# Binding an exposed strand and its neighboring loops on dUTP diphosphatase

An exposed β-strand poses a double chemical problem. Its backbone offers hydrogen bonds that need well-aligned partners, while its side chains form an uneven surface that a binder must cover without crowding. The target here, dUTP diphosphatase, presented such a strand, flanked by loops of mixed polar and nonpolar character.

Target sequence: MKVVLLSPGAKIPKRADEYAAGYDVFTPTDVTIKPGRNVVKLDIAIELNPKTEGNMRPRSGFSVNGMEGVSIEEPDVLKRFDADVLDGTIDENYRGNVGVIIKSYETTPFIIKQGTKIAQLVVKDYVSDPFEVVTELSQTERGVQGFGHTGTM

Starting sequence of the 84-residue minibinder: ERFTAADLENLSQAEYQALWDELQAGIKAEFGPDVEALFVFDEDGNLTVQYRAESEEDESNLISDPMAMRIFERVYHEVLRRRQ

Here is the predicted structure of the unmutated complex.
Amino acid sequence: MKVVLLSPGAKIPKRADEYAAGYDVFTPTDVTIKPGRNVVKLDIAIELNPKTEGNMRPRSGFSVNGMEGVSIEEPDVLKRFDADVLDGTIDENYRGNVGVIIKSYETTPFIIKQGTKIAQLVVKDYVSDPFEVVTELSQTERGVQGFGHTGTM
Amino acid sequence: ERFTAADLENLSQAEYQALWDELQAGIKAEFGPDVEALFVFDEDGNLTVQYRAESEEDESNLISDPMAMRIFERVYHEVLRRRQ
Repeated sequence: MKVVLLSPGAKIPKRADEYAAGYDVFTPTDVTIKPGRNVVKLDIAIELNPKTEGNMRPRSGFSVNGMEGVSIEEPDVLKRFDADVLDGTIDENYRGNVGVIIKSYETTPFIIKQGTKIAQLVVKDYVSDPFEVVTELSQTERGVQGFGHTGTM
Repeated sequence: ERFTAADLENLSQAEYQALWDELQAGIKAEFGPDVEALFVFDEDGNLTVQYRAESEEDESNLISDPMAMRIFERVYHEVLRRRQ
């Protein structure tokens, strides 16, 4: 995949190892997070391969321990803040600055420091076949059975 | 001369910032004050320097010119030379 760095602080997305499901993405600068919804620009543009999509996903550590940052009042003290990365889709043809949507539950602003692993980008193939309206579907052993089904038959 | 992400990662934060700033100045001197240089990496990880108008309307309209890469190479090696 081709990538363009749009600012001096931008970093190439990086997998933690050869088995990683996604690419770590990084803040290009110190970023102030306000209460509510924020869009954090990563200062990268990417060219996805044909028939692939990008999905911006939270890191598992954020959902348990909160998001690393500093308060405005204590800029040298690393703390954990109550905020989430929201899922975002990057279409195959998008060539703009890639963003991460962050919802903060804090009542005051906080700062995410430059170079922080803020999210992961998961790239997957997508299917674009049209839906066909039919009166019947093919049968399977699962059929209409939902959650909790096990192959005890 | 070929460059990759490793050649940028080899730099300290201060060196990288100096490289970026001096590259922009060189590109503006060559191609005009209203352009900016960007780092482009292909599928094989090869670095090229391309430039565009500082307009935010079209982040995909990058211009490739061999002089941009020569300016980068000169600035990169000047930054490394300061380690002495």

All structures and effects described here were obtained by computation, not by experiment.

In the starting design, F39 and F41 of the binder's first strand formed backbone hydrogen bonds with target L5 and V3, respectively, while binder L38 and V40 lay against target V4. Y16 and W20 of the binder's second helix met the target loop around P8. From a binder loop, E59, S60 and L62 reached a patch containing target V4, L6, R95 and G96. Each variant carried one binder edit and was compared with the baseline, the best design up to that point.

## The second helix and the target's proline loop

Our calculations indicated that Q13->A disfavored complex formation with the target. Binder Q13, in the second helix, had only grazed target Q114, yet the alanine variant could not be placed reliably on the target. So marginal a contact did not explain the loss. The starting design remained the baseline.

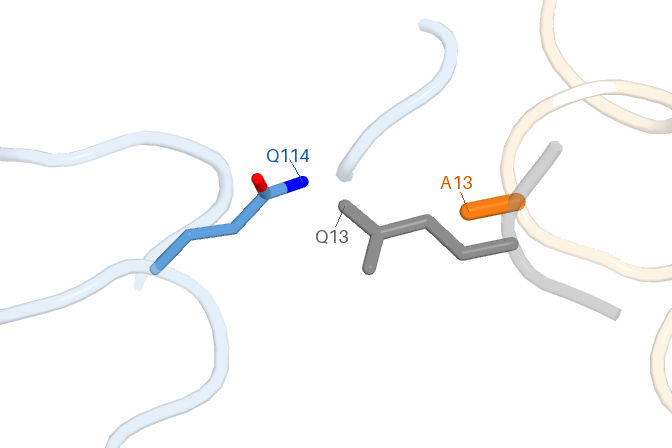
Binder edit Q13->A beside target Q114, with the old side chain in gray, the new one in orange and the target in blue. Throughout, dashed lines are the polar contacts of just the one model drawn; some don't hold up in repeat predictions, and the text doesn't count them.

Following W20->K, the complex was predicted to show severely impaired binding. The tryptophan had rested against target S7 and P8, whereas the lysine variant had no dependable binding geometry. A flexible, charged chain was probably a poor substitute for a broad aromatic face against proline, and W20 was kept.

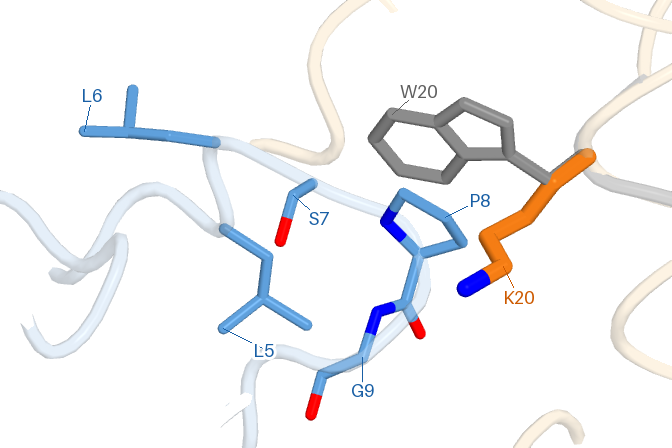
W20->K near target residues L5 through G9, with the variant laid onto the earlier design's pose.

Modeling suggested that, upon Y16->M, the binder gained substantial affinity for the target. Both side chains contacted target P8 from the second helix. Elsewhere, binder Q13 settled against target Q114, and binder E59 lost contact with target G96. The slimmer, flexible methionine may have fitted the proline more comfortably than the rigid phenol ring. This variant became the baseline.

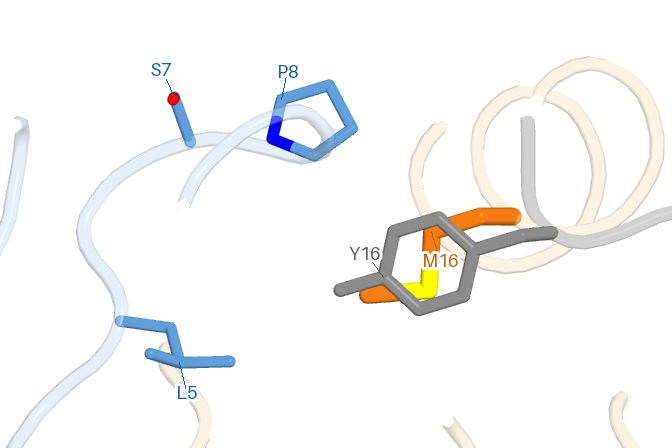
Y16->M with target L5, S7 and P8.

## The binder loop near target R95

In our calculations, D58->Q was essentially neutral toward complex formation. The aspartate, in a binder loop, had only brushed target R95, and the glutamine made no persistent contact. A negative charge near that arginine apparently contributed little, and the edit was not carried forward.

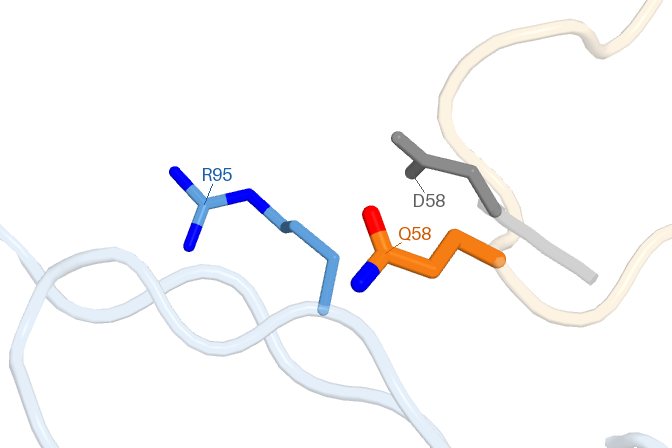
D58->Q beside target R95.

## The helix face over target P8

Following M16->R, the modeled complex showed impaired binding. Where methionine had lain against target P8, arginine donated hydrogen bonds to the backbone of target P8 and A10, and binder Q13 gained a hydrogen bond to target Q114. These bonds may not have repaid the cost of losing nonpolar packing and stripping water from a charged group. The baseline kept M16.

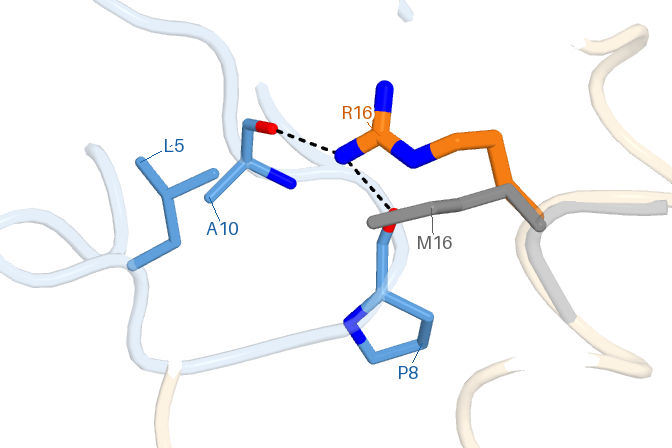
M16->R with target L5, P8 and A10.

Modeling suggested that, upon W20->Y, the binder lost much of its affinity. In this baseline the tryptophan spanned target L6, S7 and P8. Tyrosine reached only S7 and P8, and binder Q13 lost its packing against target Q114. Aromatic character alone seemed insufficient without the breadth of the indole, and the edit was discarded.

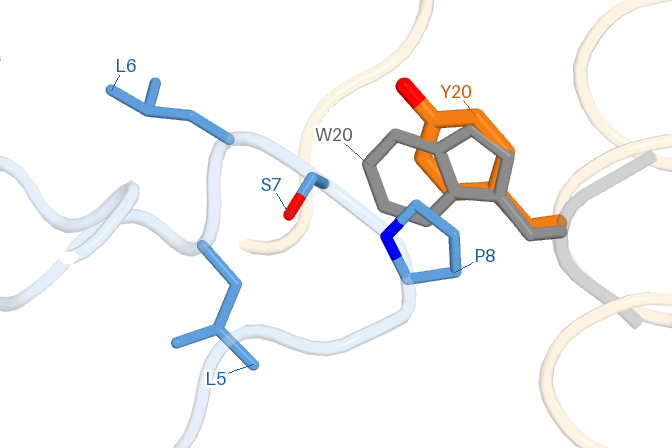
W20->Y with target L5, L6, S7 and P8.

Our calculations indicated that W20->I strongly disfavored complex formation. In place of the tryptophan's contacts with target L6, S7 and P8, no trustworthy arrangement of the complex emerged. Isoleucine is hydrophobic, but its compact, branched shape probably could not cover the loop as a flat ring system did. The baseline was unchanged.

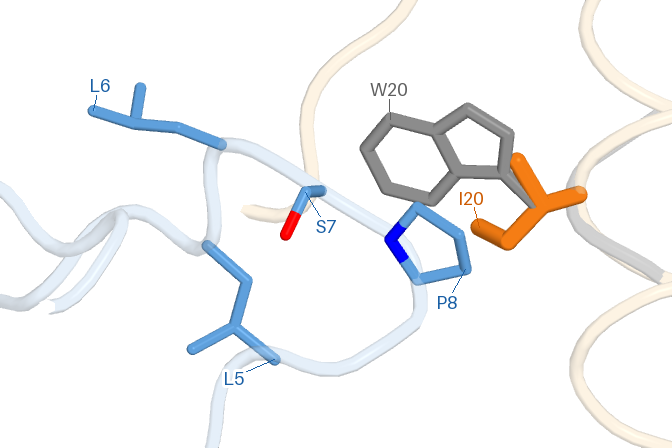
W20->I near target residues L5 through P8, with the variant superimposed on the earlier design's pose.

## The paired strands and the adjacent helix

Following F41->I, the complex was predicted to show improved binding. This binder strand position kept its backbone hydrogen bond with target V3 and its packing against target V3 and I12, but no longer touched target L5. Binder E9 also came into contact with target I12. Because β-branched residues suit extended backbones, isoleucine may have supported the paired strand despite its smaller size. The edit joined M16 in the baseline.

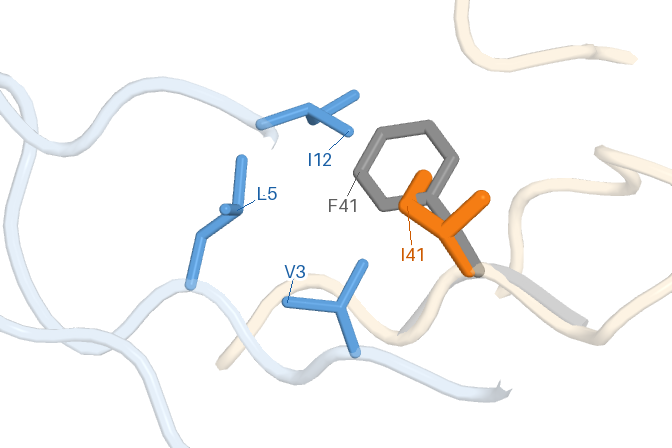
F41->I with target V3, L5 and I12.

Upon W20->V, modeling suggested a large loss of affinity. Valine still touched target P8 but fell short of target L6 and S7. Binder I41 gained contact with target L5, while binder E9 left target I12 and binder Q13 lost a hydrogen bond that it made to the target P8 backbone in this baseline. The small side chain probably left too much of the loop uncovered, and it was not adopted.

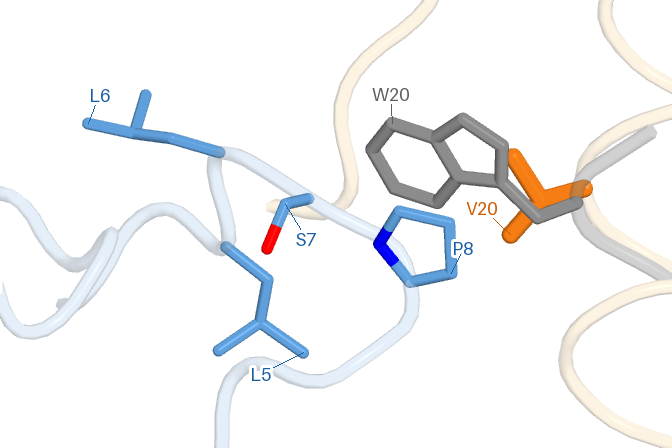
W20->V with target L5, L6, S7 and P8.

## The binder loop between target V4 and R95

Our calculations indicated that E59->T favored complex formation with the target. The glutamate had lain against target L6 and A45. Threonine instead packed against target V4 and A45 and hydrogen-bonded to the backbone of target R95, including through its own main chain. Binder E9 lost contact with target I12. The shorter, uncharged residue plausibly let the loop approach closely enough for backbone pairing, and this variant became the baseline.

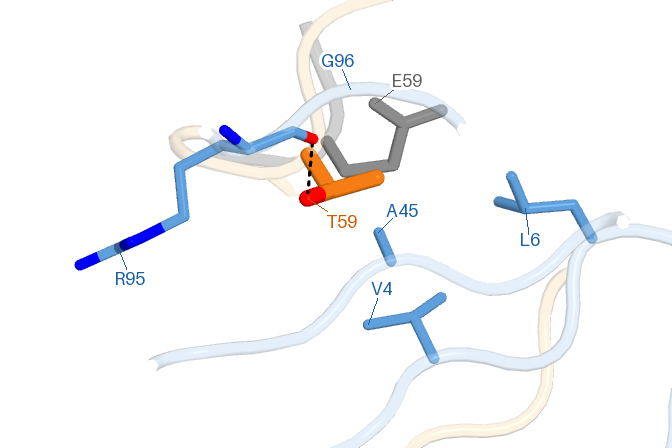
E59->T among target V4, L6, A45, R95 and G96.

Following L62->S, the computed complex showed impaired binding. Leucine, in the same binder loop, had covered target V4, whereas serine found no lasting partner on the target. A small polar residue presumably left the valine more exposed to water. L62 was retained.

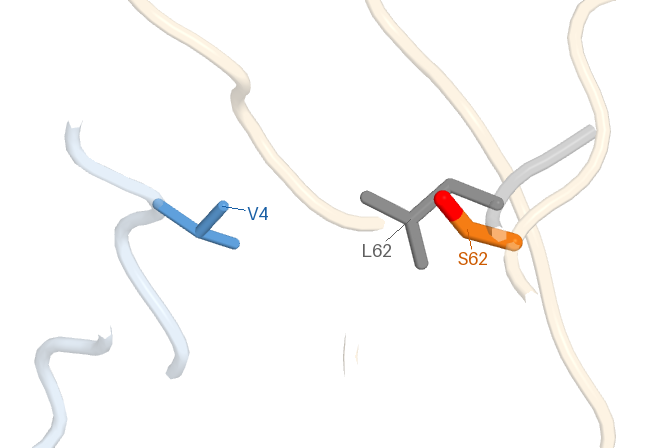
L62->S beside target V4.

## The edge and center of the helix contact

Modeling suggested that, upon Q13->D, the binder retained about the same affinity. Glutamine had hydrogen-bonded to the backbone of target P8 and leaned on target Q114; aspartate exchanged these contacts for a salt bridge with target K11. Surface ion pairs compete with hydration, which may explain the even trade. The baseline kept Q13.

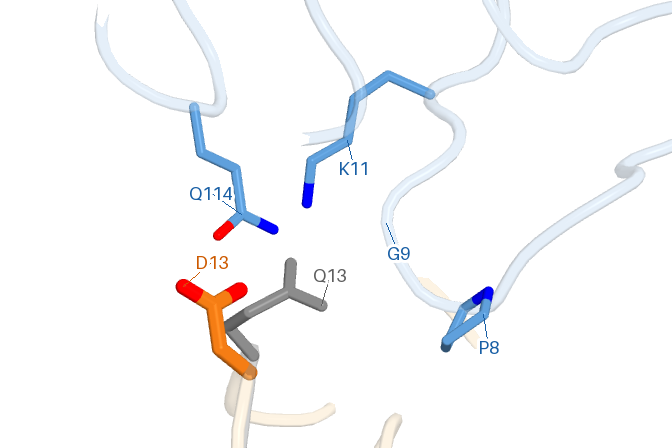
Q13->D with target P8, G9, K11 and Q114.

Our calculations indicated that W20->Y, now made alongside I41 and T59, disfavored complex formation. Tyrosine again contacted target S7 and P8 but missed target L6, while binder E9 regained contact with target I12. The penalty was milder than in the earlier background, but it again suggested that a single ring had too little reach. Tryptophan stayed.

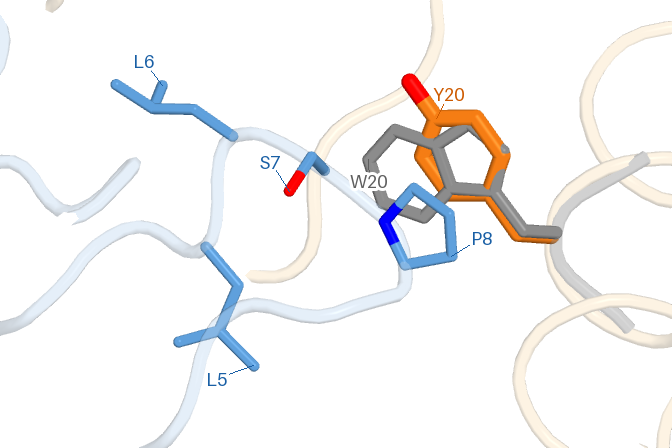
W20->Y beside target residues L5 through P8.

Following W20->T, predicted binding was greatly impaired. Like valine, the similarly shaped threonine touched target P8 but gave up target L6 and S7. Renewed contact between binder E9 and target I12 evidently did not compensate. The shared result pointed to size and shape more than polarity, and the baseline stood.

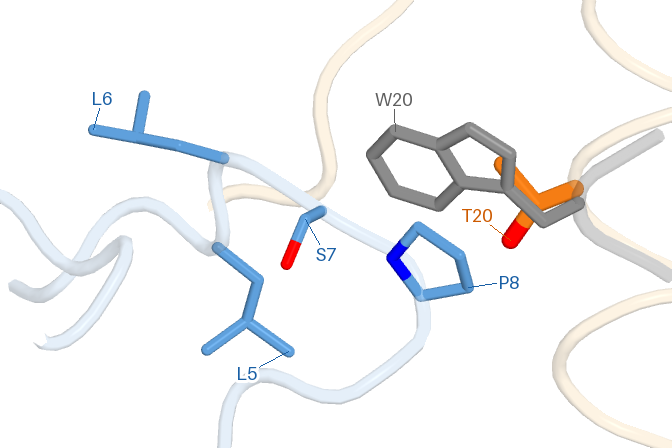
W20->T with target L5, L6, S7 and P8.

## The patch around target V4

Modeling suggested that, upon L38->I, the binder lost affinity sharply. Both isomers contacted target V4 and L6 from the binder's first strand, so the contacts did not explain the result. Moving the branch closer to the backbone may have spoiled a close fit, despite isoleucine's general preference for strands. L38 was kept.

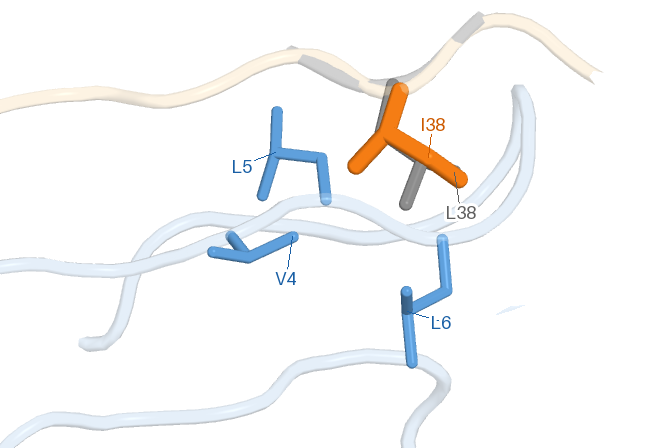
L38->I with target V4, L5 and L6.

In our calculations, T59->D disfavored complex formation. Aspartate maintained neither the packing against target V4 and A45 nor the hydrogen bonding to target R95, although binder E9 again met target I12. Shortness alone therefore seemed insufficient: both acidic residues fared worse than threonine, perhaps because a carboxylate suited this nonpolar patch poorly. T59 remained in the baseline.

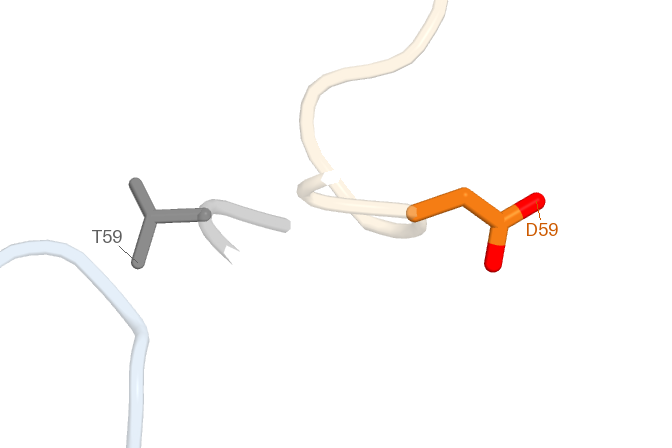
T59->D with the old binder laid onto the new pose and no target residue close enough to be drawn.

Following D58->S, the modeled complex showed essentially unchanged binding. Serine, like aspartate, only skimmed target R95. Together with the glutamine variant, this suggested that binder position 58 lay at the fringe of the interface. The edit was not kept.

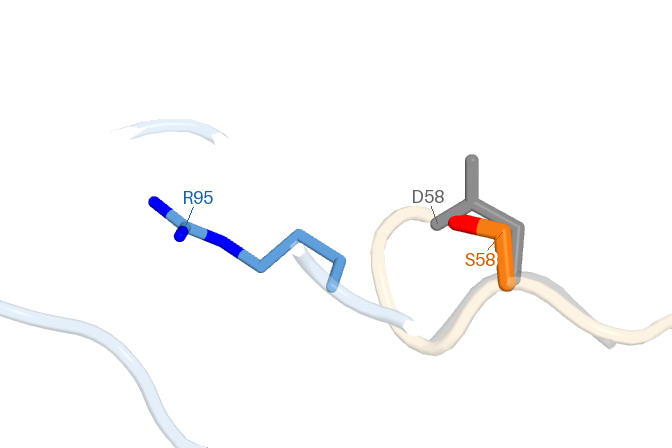
D58->S beside target R95.

## The helix beside the proline loop

Modeling suggested that, upon W20->K in the current baseline, the binder lost a great deal of affinity. As before, replacing the ring that covered target L6, S7 and P8 left no reliable bound structure. The edits accumulated elsewhere apparently could not make up for the indole, and W20 was retained.

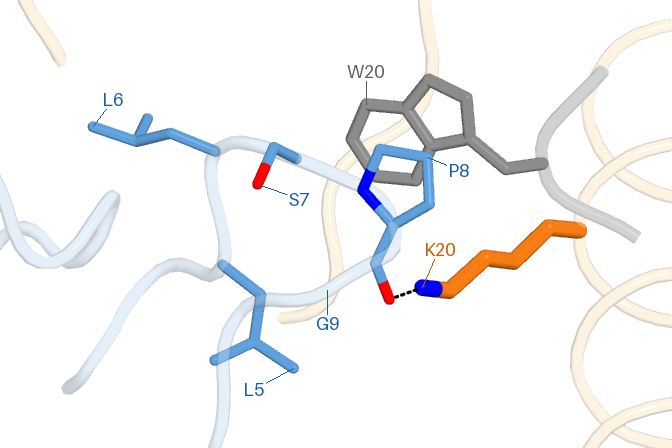
W20->K with target residues L5 through G9.

Our calculations indicated that Q13->P was roughly neutral toward complex formation. Proline gave up the hydrogen bond to target P8 and the packing against target Q114 without forming a stable replacement. Those contacts thus appeared dispensable in this background, leaving the earlier alanine result unexplained. The baseline was unchanged.

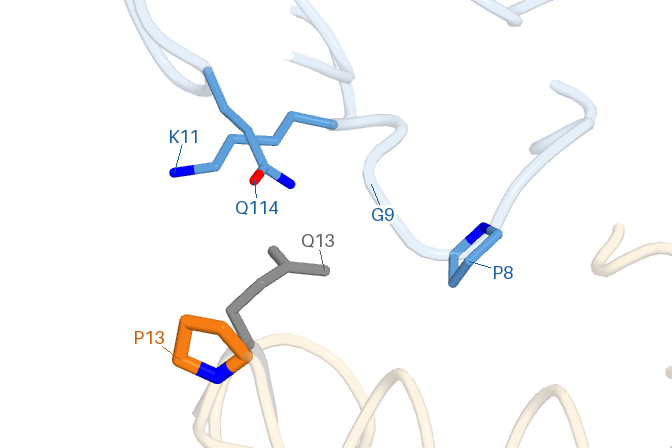
Q13->P with target P8, G9, K11 and Q114.

## The interface as a whole

The best design combined Y16->M, F41->I and E59->T. It was predicted to bind far better than the starting design, and its interface was modeled with confidence.

Best design: ERFTAADLENLSQAEMQALWDELQAGIKAEFGPDVEALFVIDEDGNLTVQYRAESEEDTSNLISDPMAMRIFERVYHEVLRRRQ

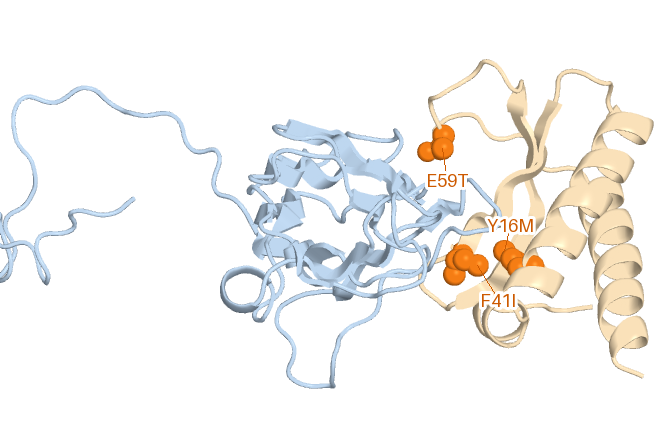
The whole final complex, with the target in pale blue, the binder in pale orange and the side chains that differ from the start as orange spheres.

The predictions favored a binder strand paired with target L5 and V3 through the backbone of positions 39 and 41, with closely fitted nonpolar side chains around it. Isoleucine was preferred to phenylalanine at binder position 41, but leucine was strongly preferred to isoleucine at 38. In the binder loop, the models favored threonine at 59, reaching target V4, A45 and the R95 backbone, and leucine at 62, covering target V4. Acidic residues at 59 and serine at 62 were disfavored.

Over the target's proline loop, the predictions favored flexible, nonpolar methionine at binder position 16 above tyrosine or arginine. The binder's peripheral positions were more permissive: 58 accepted glutamine or serine, and 13 accepted aspartate or proline, although alanine fared worse there in the starting design. The most consistent predicted preference was for tryptophan at binder position 20, lying across target L6, S7 and P8, where every replacement tried, whether aromatic, aliphatic, polar or charged, was one to avoid.